Scientist: What is the target?

Colleague: It is the tape measure protein of a contractile injection system from Photorhabdus temperata, possibly just one domain of it. The binder is a nanobody.

Scientist: Here are the sequences, each numbered sequentially along its chain, with no antibody numbering scheme.

Target: MPKQTPLYQINNAGILVLWPMIPALFNQFGLLDDKIFIHHQAQLSAINFLNYLIWGNEEIQTEQNILNNVLCGLTADEIIQLTPLEPEKELIIDQWLNTIISQLPGWKKLTRNDARQLFLQRPGELLISDQEIKITVQHQPFDVLLTNWPWPLNIAKFPWLDRHLLIDWQNI

Starting nanobody: QVQLVESGGGLVQAGGSLRLSCAASGSISSFKVAGWYRQAPGKQRELVAAIFKGGSLYYADSVKGRFTLSRDNAKNTVYLQMNSLKPEDTAVYYCNVGATDSYWGQGTQVTVSS

Folding the sequences together gives this model.
């Protein structure tokens, strides 16, 4: 049978603007030991935390775990049951995001909801191969707000993944 | 499909004022962002001012304190009040709303003479 490279349509490609900060969030919840997830349940918790970070308490009409699965070291197709977070964890994630927004050069006037809707919930494509993971992010005219970003946006590296993520922001 | 019509451009002396209007055929409050961009000859289009769905306002550093963005949701119109105009503000100004689909106006010329 011919070998096919899976291509996925995703609605949260923009989470990768925050890629270097994500390990610190997972560490704050005790999910990592020596940069590796402590167990499978920690990976599932991380997926749930990323979902809340990206969507908040919005009613979600799509099943968009594909990218979050891959970011947390699972296969893209794995079916994950998301559960509501305790209010204390929601508050921690919201405060973490507020702190980041206040420190980023183009974002400090944005609300959490604006940052989520304009950037974190950005449509894109995910291509997975044996050698690389490639994300293409849908261009928007206000992506000028990502100019002079404090870290690279064309690559993401996570210590628990065996491949780098290559990211195409299409005109950044 | 949303259509945008810009108006209010023209020729003005340095230090003068202009008010740009962008009338939309649909509800502006439903878009994630509405704003003004400008493009001078030979330069890339830059974001001048934007209002986001959450109510936040952005202004480019070059226009802070001189330009004021506002919107009238009842008229589906966004305004750019431009005060203390400088020759470097000379450009074609474009209205844009987005984000899932991006809609642009035709542009309105602003020329600031010294």

Where is the site?

Colleague: It spans the target's Lys109 to Pro123 and Gln138 to Leu145, mostly helix and loop. All the structures and outcomes here are computed, not measured.

Scientist: Take S56F. The binder's Ser56, in CDR2, hydrogen-bonds to the target's Asp114 and the backbone of Lys109. What does phenylalanine do?

Colleague: The variant ranks far lower than the start, and no reliable binding arrangement emerges. The ring cannot replace serine's hydrogen bonds and may be too bulky here.

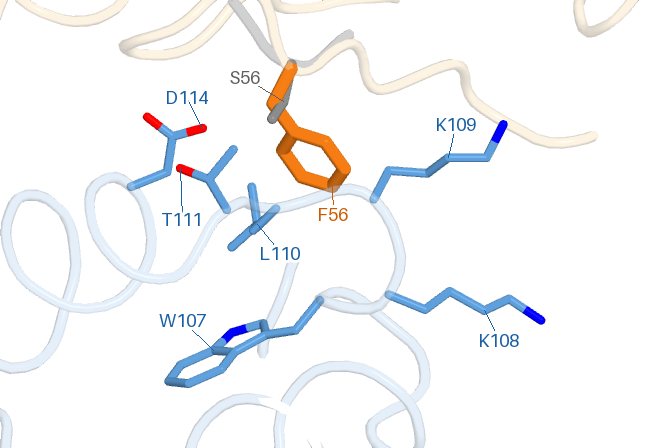
S56F, overlaid on the earlier pose near the target's Lys109, Thr111 and Asp114, with the old side chain gray, the new one orange and target residues blue. These views use one predicted model apiece and draw its polar contacts as dashes; only those that persist from model to model count as bonds in the text.

Scientist: What about K32V? Lys32, in the binder's CDR1, lies against the target's Gln117 and hydrogen-bonds to its backbone.

Colleague: It ranks lower, and the nanobody's placement is uncertain. Valine probably lacks the reach of lysine, and its side chain cannot hydrogen-bond.

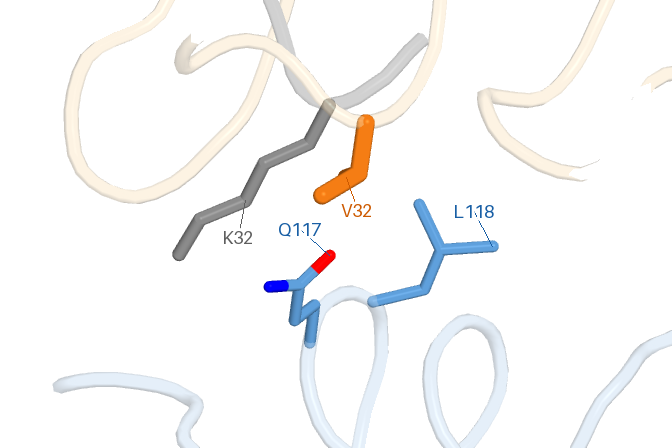
K32V beside the target's Gln117 and Leu118.

Scientist: Gly98, in CDR3, has no lasting contact with the target. How does G98Y fare?

Colleague: This variant ranks far higher and becomes the running best. Tyr98 rests against the target's Leu118, Gln140 and Phe142, and the binder's Asp101 and Ser102 gain hydrogen bonds to Gln140. The binder's Ala99 lets go of Gln140 and Phe142, while Ser56 trades its Asp114 bond for contact with Lys109. The ring likely fills space that glycine leaves empty, covering hydrophobic surface on both stretches of the site.

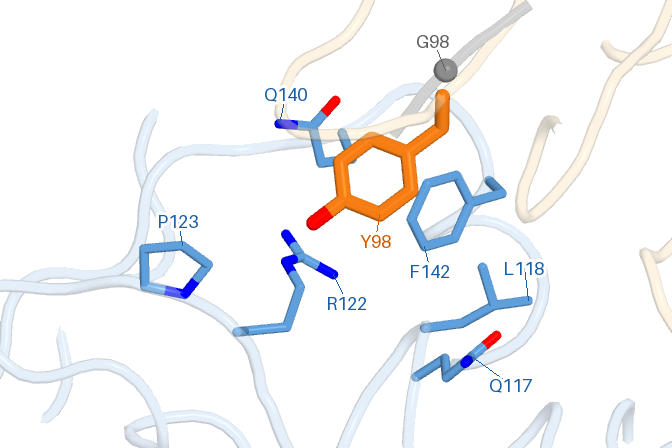
G98Y among the target's Leu118, Gln140 and Phe142.

Scientist: With Tyr98 in place, what about T100R? Thr100, also in CDR3, makes no consistent target contact.

Colleague: The ranking hardly moves, so threonine stays. Arginine finds no steady partner either, which presumably leaves its charge with little to do.

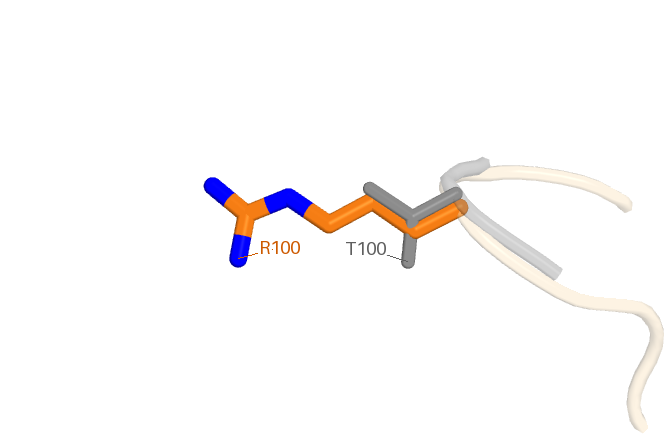
T100R, with no target residue close enough to draw.

Scientist: In the running best, the binder's Lys32 still leans on the target's Gln117. What happens with K32Y?

Colleague: That ranks lower. Tyr32 touches both Gln117 and Leu118, and the binder's Phe52 gains contact with Asp114, but Asp101 loses its hydrogen bond to Gln140. Added contact is not necessarily an improvement. Since valine also falls short, the position may prefer lysine's flexibility or charge.

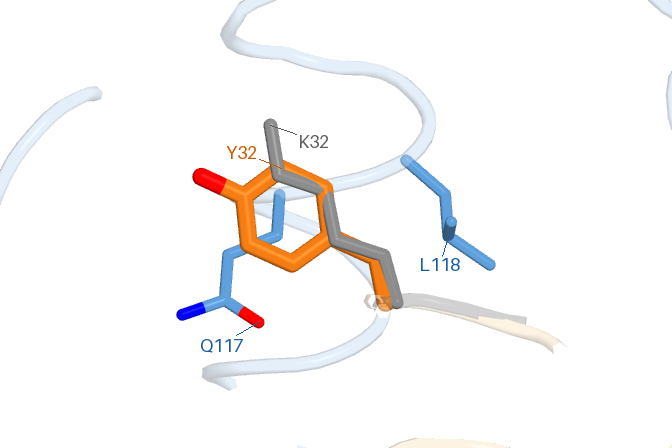
K32Y next to the target's Gln117 and Leu118.

Scientist: And S56I? The binder's Ser56 now touches the target's Lys109 and hydrogen-bonds to its backbone.

Colleague: Isoleucine ranks far below the running best. It sits against Lys109 and Thr111 without the hydrogen bond. Although the binder's Phe52 gains contact with Asp114, its Lys32, Gly54 and Asp101 lose interactions with Gln117, Asp114 and Gln140, respectively. The binder's Lys64 also comes near the like-charged Lys109. As with phenylalanine, I suspect a nonpolar group leaves the target's backbone without a partner.

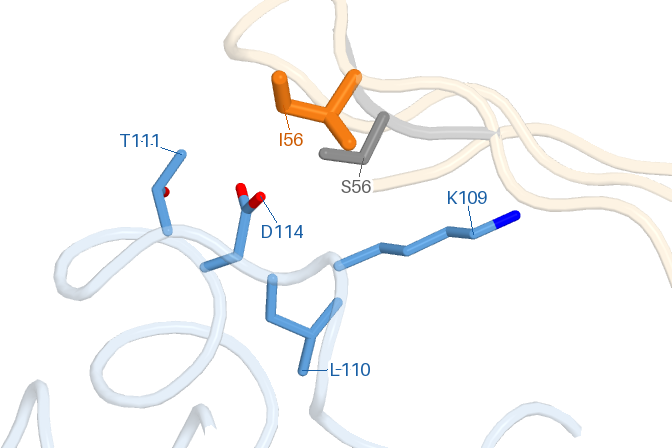
S56I by the target's Lys109, Thr111 and Asp114.

Scientist: Nearby in CDR2, Gly54 hydrogen-bonds through its backbone to the target's Asp114. What does G54S give?

Colleague: It ranks higher and is carried forward. Ser54 keeps the backbone bond and adds a side-chain hydrogen bond to Asp114. The binder's Phe52 also meets Asp114, while Ser56 rests less closely on Lys109. A small hydroxyl group is a natural partner for a carboxylate, which probably explains the gain.

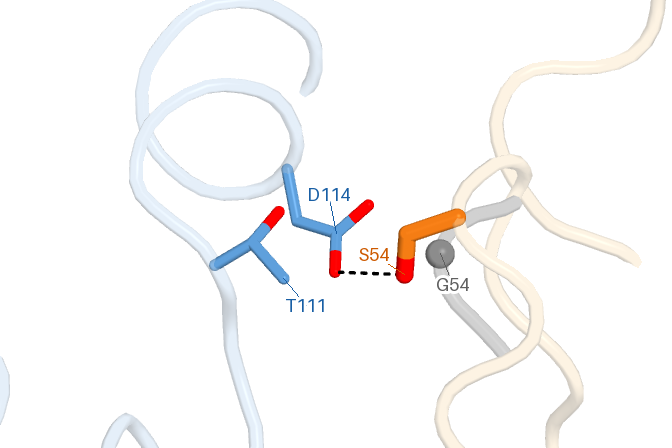
G54S with the target's Thr111 and Asp114.

Scientist: The binder's Ser56 retains its hydrogen bond to the backbone of the target's Lys109. How does S56N compare?

Colleague: Asparagine ranks higher, joining Tyr98 and Ser54 in the running best. It bonds to the same backbone, so the contacts don't explain the improvement. Its amide might offer better geometry. Taken with phenylalanine and isoleucine, this suggests the position needs a compact polar side chain.

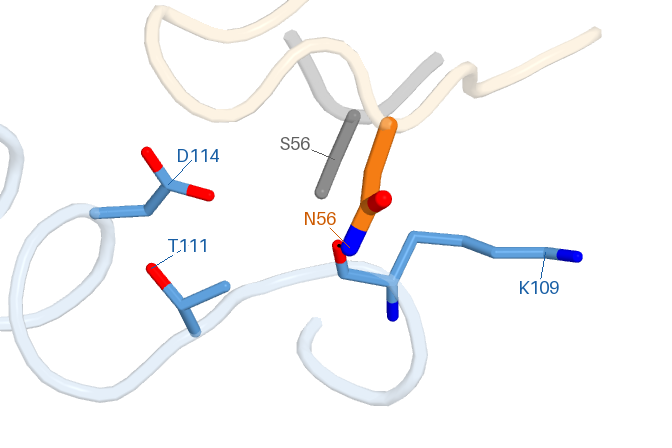
S56N near the target's Lys109, Thr111 and Asp114.

Scientist: What of Y58V? Tyr58, in CDR2, rests on the target's Leu145.

Colleague: The two rank about level, and tyrosine remains. Val58 touches the target's Lys109 instead, while the binder's Ser54 loses contact with Thr111 and its backbone bond to Asp114. Either the changes offset each other or those interactions contribute little.

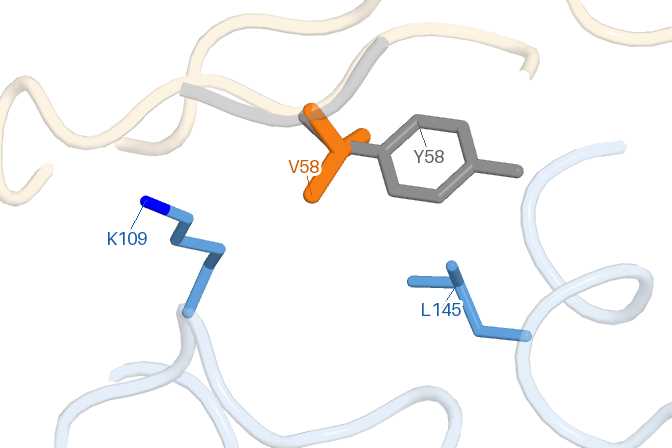
Y58V with the target's Lys109 and Leu145.

Scientist: Leu57, its CDR2 neighbor, only grazes the target's Lys109. Does L57F change anything?

Colleague: There is no real shift in rank, and the substitution is not kept. Phenylalanine merely brushes Lys109 too, so the ring seems to find nothing more to cover.

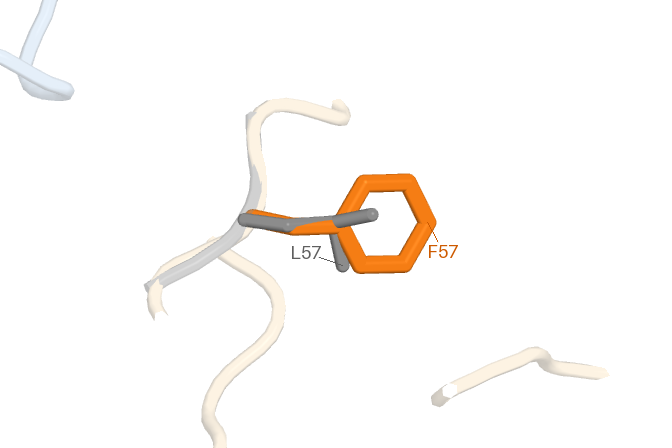
L57F, with no target residue within drawing range.

Scientist: And L57Q, replacing that same leucine at the fringe of the target's Lys109?

Colleague: It ranks about the same, leaving Leu57 in place. Glutamine is just as marginally involved. When aliphatic, aromatic and polar side chains fare alike, the position probably matters little to the interface.

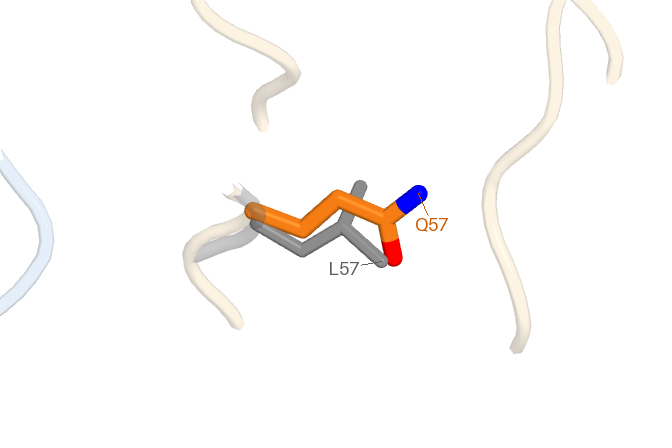
L57Q, shown without target residues because none is near enough.

Scientist: Val33, in the binder's CDR1, nestles against the target's Leu118 and Phe142. What comes of V33G?

Colleague: The variant ranks far lower. Gly33 loses Phe142 and scarcely reaches Leu118, and a new hydrogen bond from the binder's Tyr37 to the backbone of Pro141 does not make up for it. Removing valine likely opens a hydrophobic cavity and may loosen the binder's backbone.

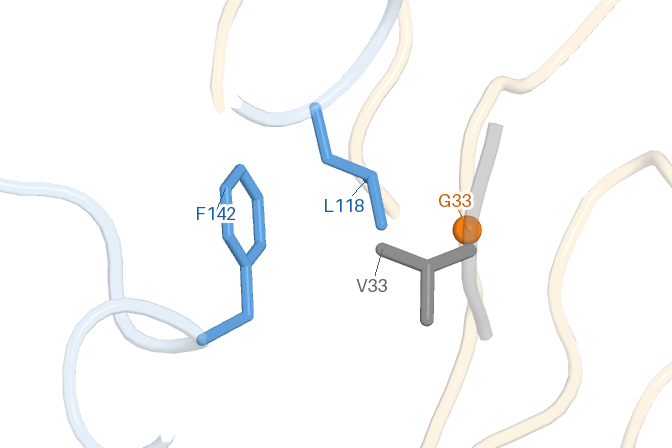
V33G facing the target's Leu118 and Phe142.

Scientist: The binder's Tyr98 contacts the target's Leu118, Gln140 and Phe142. How about Y98N?

Colleague: Asparagine ranks lower. It hydrogen-bonds to Gln140 and still touches Phe142, but no longer reaches Leu118, which the binder's Lys32 now contacts. The binder's Ser102 also loses its hold on Gln140 and Pro141. A polar bond appears to be a poor exchange for the ring's broad surface.

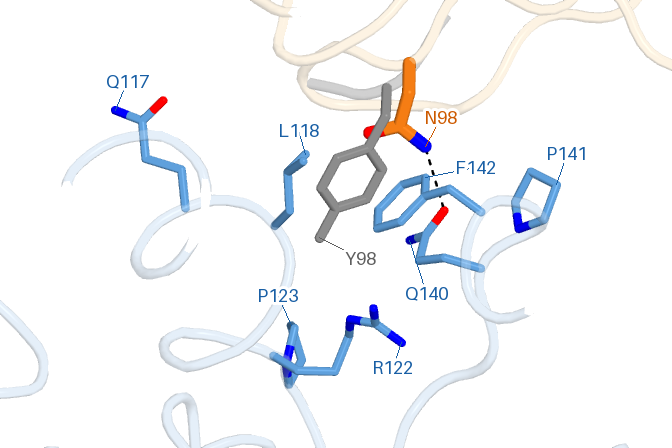
Y98N among the target's Leu118, Gln140 and Phe142.

Scientist: Ser102, in CDR3, hydrogen-bonds to the target's Gln140 and lies against Pro141. Where does S102I land?

Colleague: It ranks below the running best. Ile102 keeps the Pro141 contact but cannot bond to Gln140, and the binder's Ser54 loses its backbone bond to Asp114. That distant bond also disappears with Y58V at no evident cost, so the missing hydroxyl is the likelier cause.

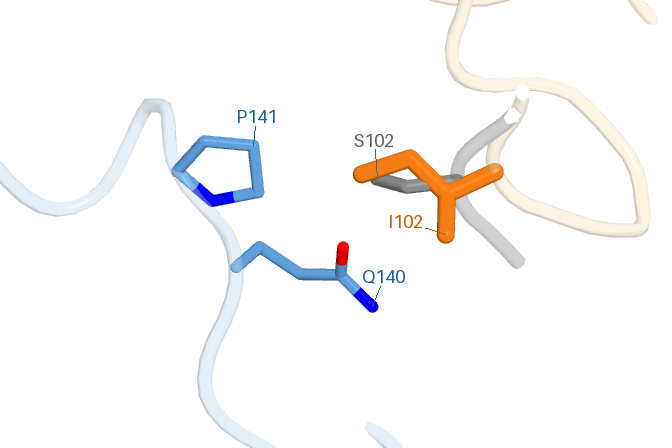
S102I beside the target's Gln140 and Pro141.

Scientist: What about Y98A, removing the ring that meets the target's Leu118, Gln140 and Phe142?

Colleague: This too ranks lower. Ala98 touches only Phe142, although the binder's Lys32 bonds to the backbone of Gln117 and Thr100's backbone bonds to Gln140. Glycine, asparagine and alanine all trail tyrosine, which suggests this space needs a large side chain.

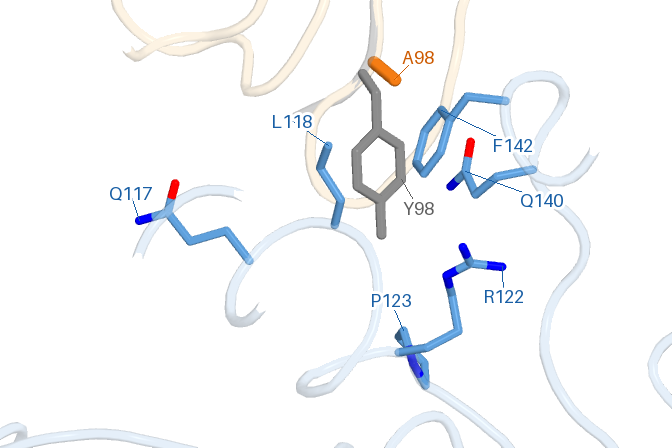
Y98A near the target's Leu118, Gln140 and Phe142.

Scientist: Which design is best overall?

Colleague: G54S+S56N+G98Y, which ranks far higher than the start and has a confidently predicted interface.

Its sequence is: QVQLVESGGGLVQAGGSLRLSCAASGSISSFKVAGWYRQAPGKQRELVAAIFKSGNLYYADSVKGRFTLSRDNAKNTVYLQMNSLKPEDTAVYYCNVYATDSYWGQGTQVTVSS

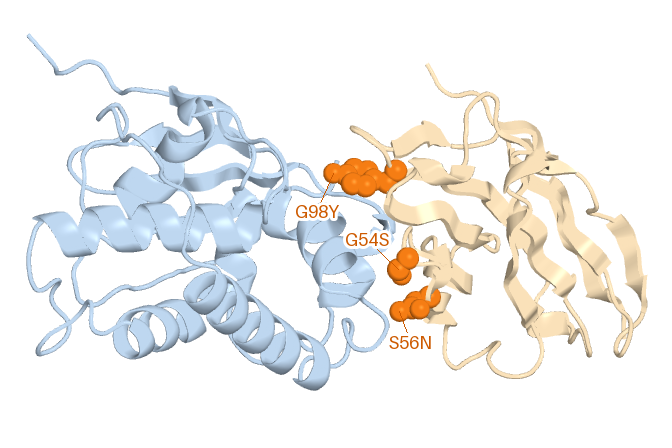
The whole final complex, with the target pale blue, the binder pale orange and side chains that differ from the start as orange spheres.

Scientist: So what does this target want from a binder?

Colleague: The predictions favor hydrophobic cover over the target's Leu118 and Phe142, supplied by the binder's Val33 and a large ring at position 98. Around that, they favor compact polar side chains: Ser54 for the target's Asp114, Asn56 for the Lys109 backbone and Ser102 for Gln140. Against the target's Gln117, Lys32 is preferred to valine or tyrosine.

The binder's Phe52 and framework residues Tyr37, Leu47 and Trp104 add nonpolar contact, and Asp101 bonds to Gln140, but no variant tests them. Positions 57, 58 and 100 tolerate the substitutions tried. The predictions argue against shrinking the side chains at 33 or 98, or putting hydrophobic ones at 56 or 102.